The target was the ChrR-like cupin domain-containing protein from Pseudomonadaceae.

Target sequence: MSTERAASSALQGRKTIAAKDAHWQPMHVADIKLDGVTMHLLVEADDRWRSYWMKMEAGSRSIMHRHSATEMLIVVEGSVTDCDGAVFRAADVVVYSVGSTHVLSSPRGCTLLVVESCASTLA

Starting binder sequence: DEETKRRIVDAAVDFLAELIENDGEDPDSEEFQEAVAAVFAALLSYGFDSTEEIERRFEEVLRERS

The two are predicted to dock like this:
């Protein structure tokens, strides 16, 4: 399997936003605005996969939703608490399996990088 | 920072492998390639200089997990 072929194909249909153009905007999940949560889109490929920065203010939380595909989350700064009480801190990486559901909270605030399917739904 | 970047690469590779193994994604499909592009963009935004190391590590992991 050639990595050159895979990388070349992936680059053909992409959309990007340069990091210098940080456009923080309110984050929505299934059209529900998340108070205290903003995002900065990096890539959204044909409405299937996206990656973005996510910032949660102190005391903010997400909304319960079900993953339609595996999701990757990197804690870049601060910490985030999962609904089972697990706490993830800077440099931690979390992978959520398809079909899982969760609600994230961030009592002290955090900055995350997220890679997810655009088809995630409310649980 | 270098240890942090290494851990992130390892996790990103595991994420892509899980898409194939657990989610049933076809590694030759356009859908999987879009997921790869999304991962690469996130890592470059985090501060990685290139995707060559990530690509090499992914190929190694696929071979080891086959």
């Amino acid at each position: 399997m050639s990595t050159e072929r895979a990388a070349s194909s992936a680059l053909q249909g992409r959309k990007t936003i340069a990091a210098k153009d940080a456009h923080w905007q309110p984050m929505h999940v299934a059209d529900i605005k998340l108070d205290g949560v903003t995002m900065h889109l990096l890539v959204e490929a044909d409405d299937r996969w996206r990656s973005y920065w996510m910032k949660m203010e102190a005391g903010s939380r997400s909304i319960m939703h079900r993953h339609s595909a595996t999701e990757m989350l990197i804690v870049v700064e601060g910490s985030v608490t999962d609904c089972d009480g697990a706490v993830f801190r800077a440099a931690d990486v979390v992978v959520y399996s398809v079909g899982s559901t969760h609600v994230l909270s961030s009592p002290r605030g955090c900055t995350l990088l997220v890679v997810e399917s655009c088809a995630s739904t409310l649980a | 920072d270098e240890e942090t970047k290494r851990r992130i690469v390892d996790a990103a590779v595991d994420f892509l492998a899980e898409l194939i193994e657990n989610d049933g994604e076809d590694p030759d499909s356009e859908e999987f390639q879009e997921a790869v592009a999304a991962v690469f963009a996130a890592l470059l935004s985090y501060g990685f200089d290139s995707t060559e190391e990530i690509e090499r590590r992914f190929e190694e992991v696929l071979r080891e997990r086959s």

All structures and outcomes described here were computed predictions, and none was checked by experiment.

The first mutant, Glu34→Asp in the binder's second helix, left predicted binding essentially unchanged. The shorter acid gained contact with target Trp49 and a salt bridge to Arg48, but remained near the like charge of Asp46. The starting design stayed as the template for further changes.

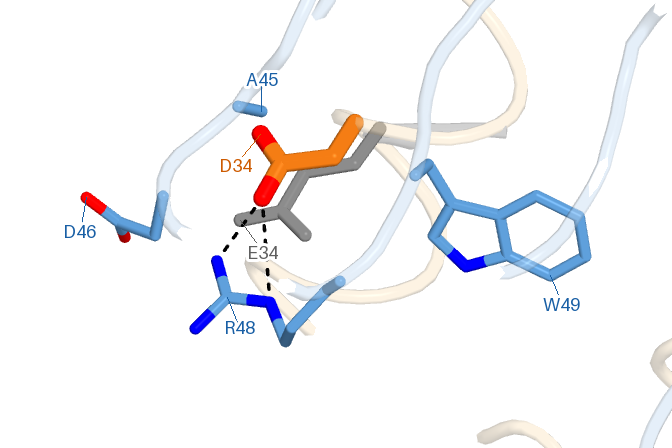
Glu34→Asp beside target Ala45, Asp46, Arg48 and Trp49, with the old side chain gray, the new one orange and target residues blue. Only one of the repeated predictions is pictured each time, with dashes for its possible hydrogen bonds; a bond that most other predictions lack is treated as absent in the text.

Phe15→Leu/Leu62→Phe reduced predicted binding. In helix 1, the Phe15 ring had spanned target Trp49, Thr70, Glu71, Met72 and Val115, whereas leucine held only Met72. The binder shifted, and its Asp23 lost a hydrogen bond to the target's Thr70 backbone. Position 62, in helix 3, made no lasting contact, so the missing ring was the likelier cause.

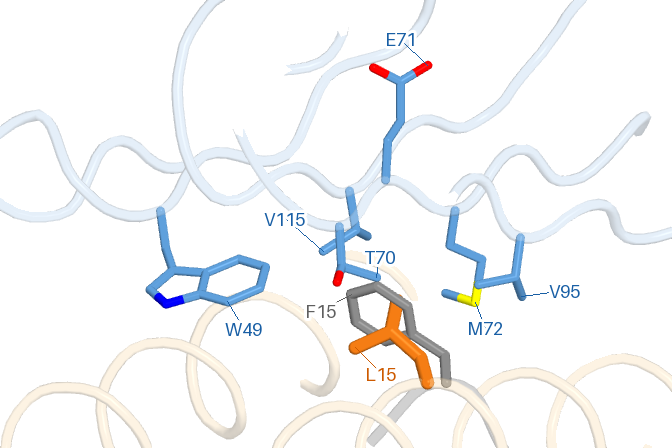
Phe15→Leu among target Trp49, Thr70, Glu71, Met72, Val95 and Val115.

Phe15→Trp/Glu34→Ile underperformed the template by a wide margin in silico. The mutant could not be placed reliably on the target, leaving no new contacts to inspect. An indole may have been too bulky for the phenylalanine site, although its effect could not be separated from that of the isoleucine.

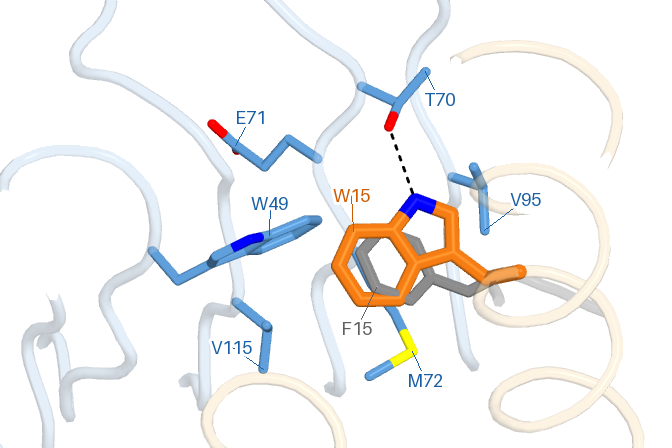
Phe15→Trp with target Trp49, Thr70, Met72 and their neighbors.

With Ala37→Glu, predicted binding improved, and this mutant became the template. Neither side chain at this helix 2 position engaged the target consistently. Elsewhere, binder Glu34 gained a salt bridge to target Arg48, while binder Glu18 and Ser45 met target Ser97 and Leu113, respectively. The benefit therefore seemed indirect.

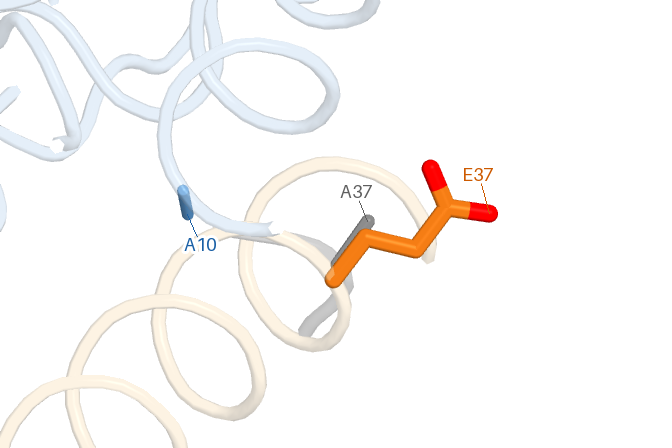
Ala37→Glu shown with target Ala10.

Predicted binding was sharply reduced by Ala12→Glu/Phe15→Met/Glu30→Gln/Glu34→Asp, and no dependable binding mode emerged. Binder Ala12 had rested against target Met72, so glutamate may have forced a charge onto a nonpolar surface just as the neighboring Phe15 ring was removed. Glu30 had only grazed target Arg48, and Asp34 alone had been tolerated earlier, which cast suspicion on the helix 1 pair.

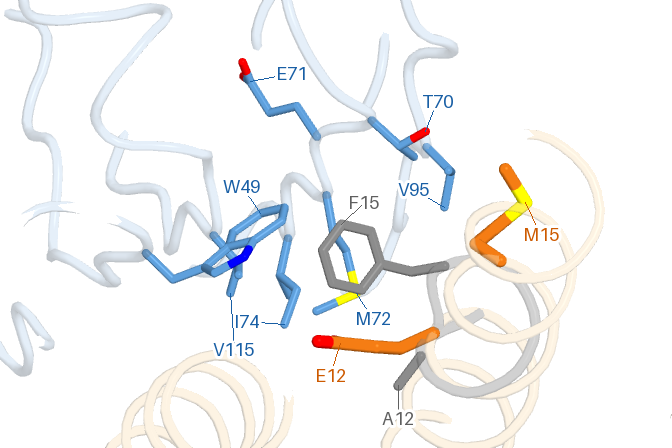
Phe15→Met and Ala12→Glu, superposed on the template's pose, with target Trp49, Met72, Ile74 and Val95.

The mutant Glu31→Asp/Ser45→Ala outperformed the template in silico, and both helix 2 changes were kept. Ala45 retained serine's contacts with target Trp53 and Leu113 and added Leu42, a hydrophobic patch that plausibly suited a methyl group better than a hydroxyl. Asp31 only brushed target Arg48 and Trp49, where glutamate had leaned against the arginine, and binder Glu34 lost its salt bridge. The contacts pointed toward the alanine, but it was never tried alone.

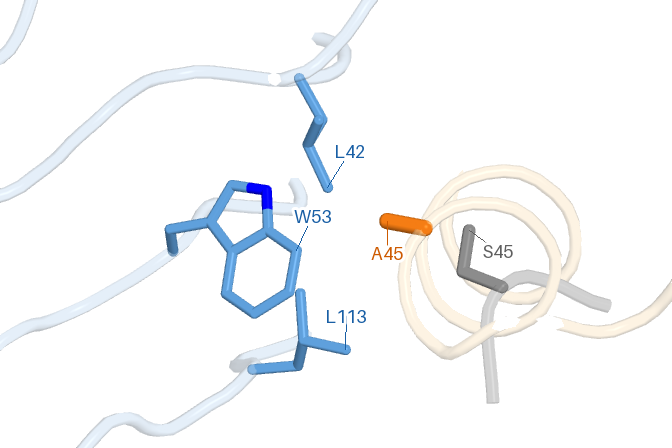
Ser45→Ala beside target Leu42, Trp53 and Leu113.

Glu34→Asp/Ala38→Gly made little difference to predicted binding and was not retained. Asp34 again reached target Trp49 while staying near Asp46. Binder residue 38 bonded to target Ser51 through its main chain, so glycine preserved that hydrogen bond. Binder Ala12 slipped off target Met72 without evident net cost.

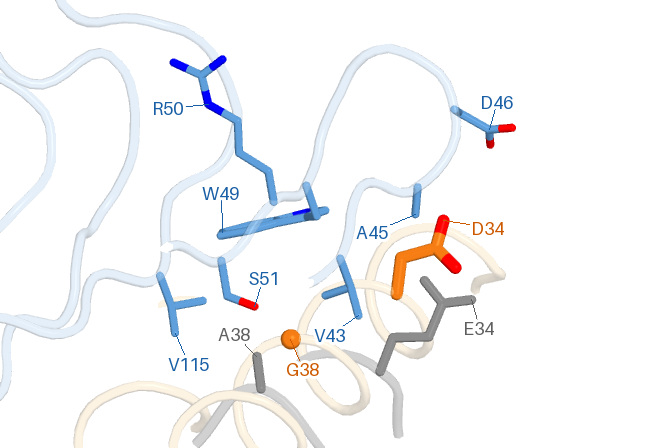
Glu34→Asp and Ala38→Gly with target Ala45, Asp46, Trp49 and Ser51.

After Leu19→Ala/Val39→Thr, predicted binding was about the same, and the template stood. Ala19, in helix 1, kept target Trp49 but let go of Thr70, while Thr39, in helix 2, only skimmed the target Met72 and Val115 surface that valine had covered. Binder Asp23 lost its hydrogen bond to the target Thr70 side chain but kept the one to its backbone. New contacts with target Arg50, Ala69 and Ala91 may have compensated.

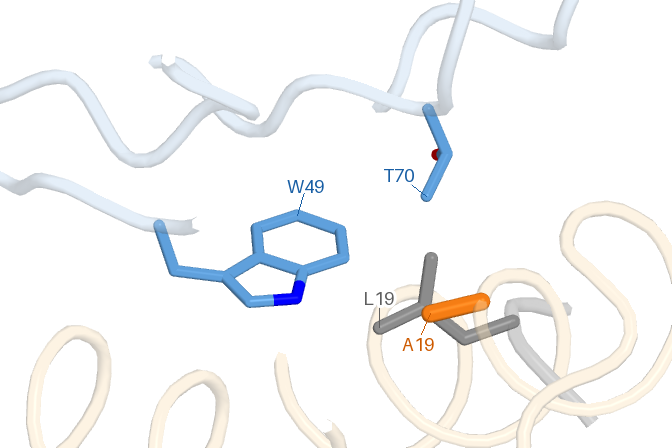
Leu19→Ala next to target Trp49 and Thr70.

Arg7→His/Asp28→Asn/Glu30→Arg/Asp49→Glu improved predicted binding, and the whole set entered the template. In helix 1, His7 preserved arginine's hydrogen bond to the backbone of target Ala91. Arg30 came into glancing contact with target Asp47, while binder loop residues 28 and 49 stayed out of the interface. Shedding negative charge near target Asp46 and Asp47 may have helped, but no individual change could be credited.

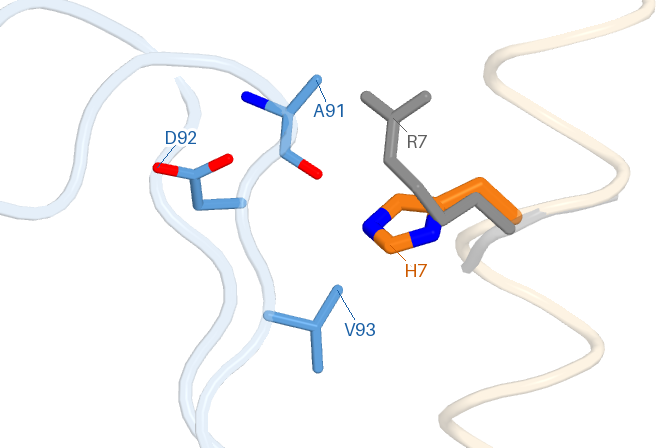
Arg7→His alongside target Ala91, Asp92 and Val93.

Phe40→Tyr left predicted binding effectively unchanged and was set aside. Neither ring at this helix 2 position made persistent contact with the target, so the added hydroxyl presumably had no partner there.

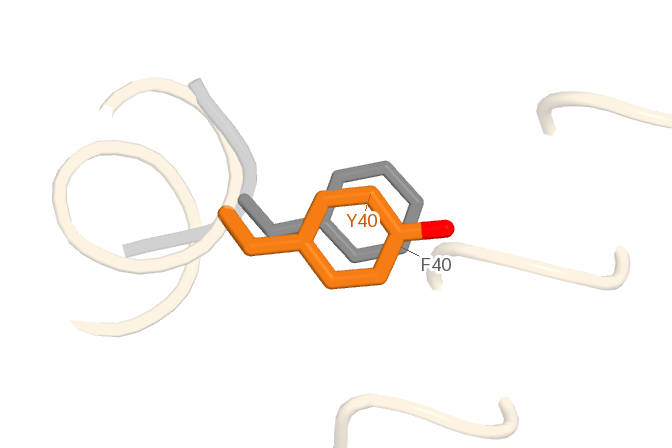
Phe40→Tyr, with no target residue near enough to draw.

The combination Phe15→Leu/Glu25→Gln/Asp31→Glu/Ala35→Arg greatly underperformed in silico and gave no trustworthy complex. Besides removing the Phe15 ring, it neutralized Glu25, a loop residue that had formed a salt bridge with target Arg48. It also put a long, charged side chain where Ala35 had sat against target Trp49. Any of these could have contributed.

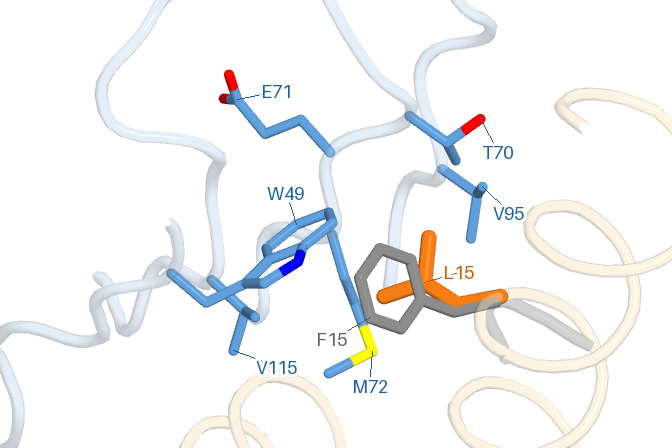
Phe15→Leu, overlaid on the template's pose, amid target Trp49, Thr70, Met72 and Val115.

For Glu2→Arg/Tyr46→Ala, predicted binding was reduced. From helix 2, Tyr46 had covered Ile74, Val76 and Leu113 on the target's strands, whereas alanine scarcely reached Leu113. Binder Ile8 also moved from target Ile74 to Val93. Since position 2 lay outside the interface in both designs, uncovering this hydrophobic patch was the more plausible explanation.

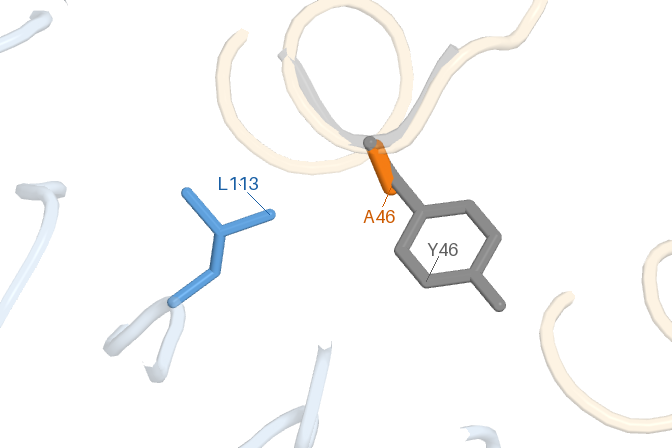
Tyr46→Ala near target Leu113, with the template superposed on the mutant's pose.

Glu55→Asp performed on a par with the template in silico and was not adopted. It shortened a helix 3 side chain without altering its charge, and neither acid had a stable partner on the target.

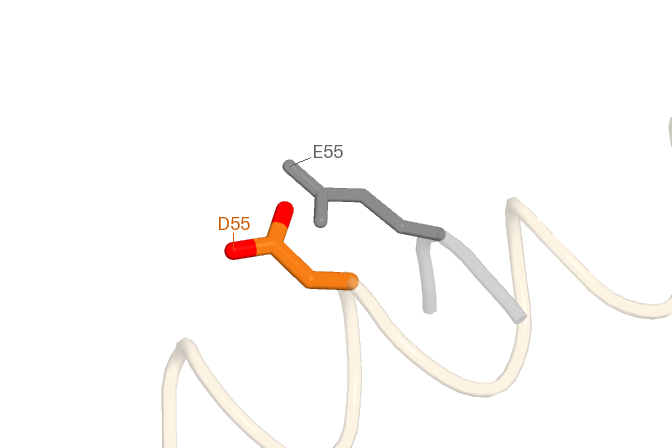
Glu55→Asp, with no target residue within drawing distance.

The reversion Asp31→Glu had no appreciable effect on predicted binding, so aspartate stayed. A backbone hydrogen bond to target Trp49 gave way to a salt bridge with Arg48, apparently an even trade. This indifference also suggested that Ala45 had supplied the earlier gain from Glu31→Asp/Ser45→Ala, although the template had changed since then.

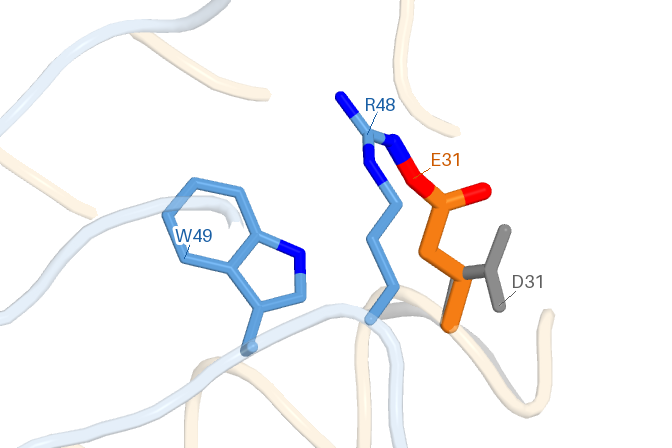
Asp31→Glu by target Arg48 and Trp49, with the template fitted onto the mutant's pose.

On its own, Leu19→Phe strongly reduced predicted binding. The ring kept contact with target Trp49 but lost Thr70, and binder Asp23 lost its hydrogen bonds to the backbone and side chain of target Thr70, along with its contact with Val98. The Ala19 mutant had also given up packing against Thr70, without penalty, but had kept the backbone bond. The trouble here was therefore probably excess bulk prying Asp23 away from the target loop.

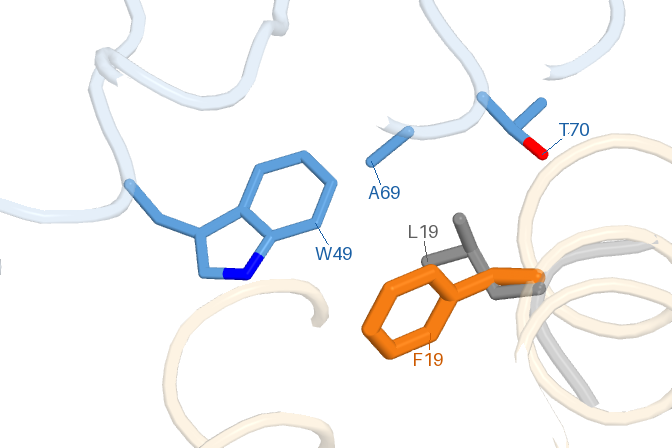
Leu19→Phe with target Trp49, Ala69 and Thr70, shown in the mutant's pose.

Ile8→Leu/Ala11→Val/Glu34→Met/Val39→Ile underperformed heavily in silico. Leu8 kept target Ile74 and added Val93, Val11 stayed on that same valine, and Met34 lay against target Ala45, Asp46 and Trp49. However, Ile39 held target Met72 without Val115, and binder Ala12, Phe15 and Glu18 lost target Met72, Val95 and Thr70, respectively. Larger side chains at 11 and 39 may have disturbed a close fit, though neither was tested separately.

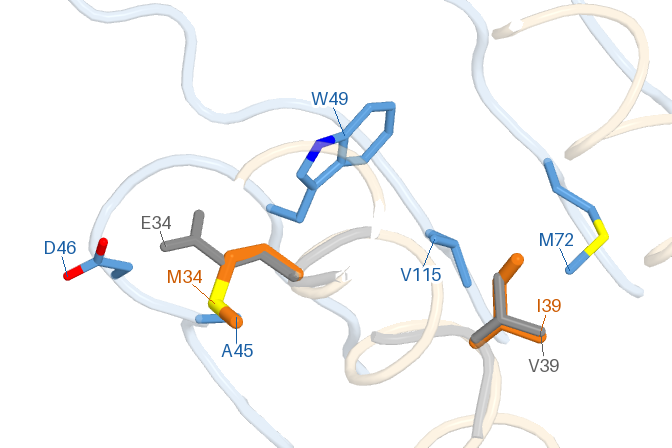
Glu34→Met and Val39→Ile with target Ala45, Asp46, Trp49, Met72 and Val115, in the mutant's pose.

With Phe15→Val/Glu34→Arg, predicted binding was greatly reduced. Valine still met target Thr70, Met72 and Val95 but no longer reached Trp49, Glu71 or Val115, and binder Glu18 lost its hydrogen bond to target Ser97. Arg34 replaced an unfavorable approach to target Asp47 with a salt bridge to Asp46, yet this better charge pairing apparently could not make up for the ring.

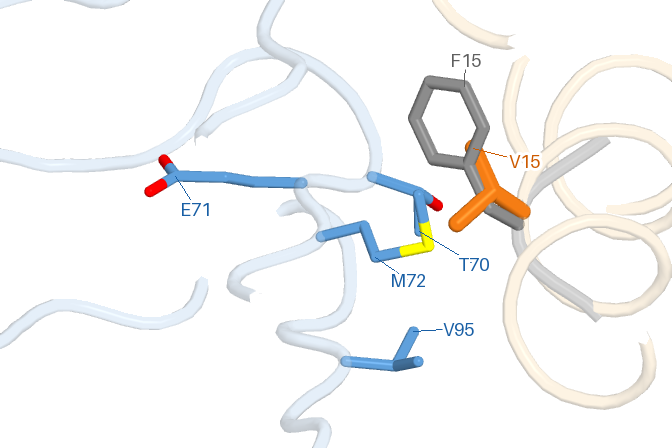
Phe15→Val among target Thr70, Glu71, Met72 and Val95, in the mutant's pose.

Ile8→Met/Val39→Tyr fell far below the template in silico, and its position on the target remained uncertain. Ile8 had rested on target Ile74, and Val39 on target Met72 and Val115. Tyrosine may have overfilled the latter site, consistent with the tolerated Thr39 mutant and the disfavored Ile39 one, but a contribution from Met8 could not be excluded.

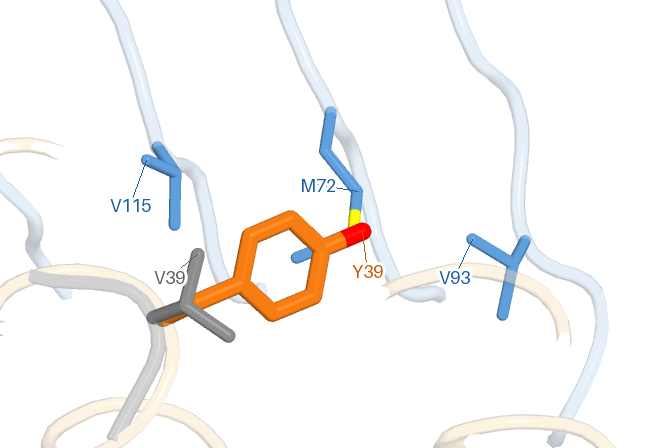
Val39→Tyr, placed on the template's pose, with target Met72, Val93 and Val115.

The best design overall carried Arg7→His/Asp28→Asn/Glu30→Arg/Glu31→Asp/Ala37→Glu/Ser45→Ala/Asp49→Glu. It far outperformed the starting binder in silico, and its interface was modelled with confidence.

Final binder sequence: DEETKRHIVDAAVDFLAELIENDGEDPNSRDFQEAVEAVFAALLAYGFESTEEIERRFEEVLRERS

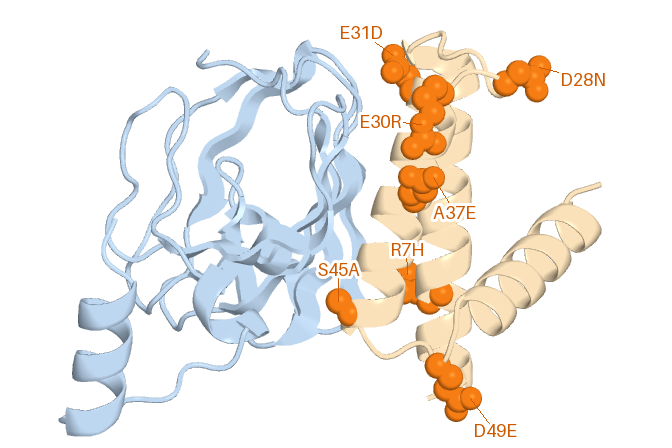
The final complex, with the target pale blue, the binder pale orange and side chains that differ from the start as orange spheres.

Taken together, the predictions favored a binder whose first two helices laid a closely fitting nonpolar face on the target's strands. They favored phenylalanine at binder position 15, spanning target Trp49, Met72, Val95 and Val115; every mutant that replaced it underperformed, though each carried other changes too. They also favored a large side chain such as tyrosine at 46, over target Ile74, Val76 and Leu113, and probably alanine at 45, against target Leu42 and Trp53. Binder Ile8, alanines at 11, 12 and 35, and a valine-sized residue at 39 completed that face.

At the rim, the preferred design kept hydrogen bonds from binder His7, Glu18 and Asp23 to target Ala91, Ser97 and Thr70, respectively, and a salt bridge from binder Glu25 to target Arg48. Either acid served at binder positions 31 and 34, and conservative changes at 40 and 55 were neutral. The predictions argued directly against phenylalanine at 19 and, less certainly because the changes came in groups, against removing the rings at 15 and 46 or adding bulk or charge at 11, 12, 35 and 39.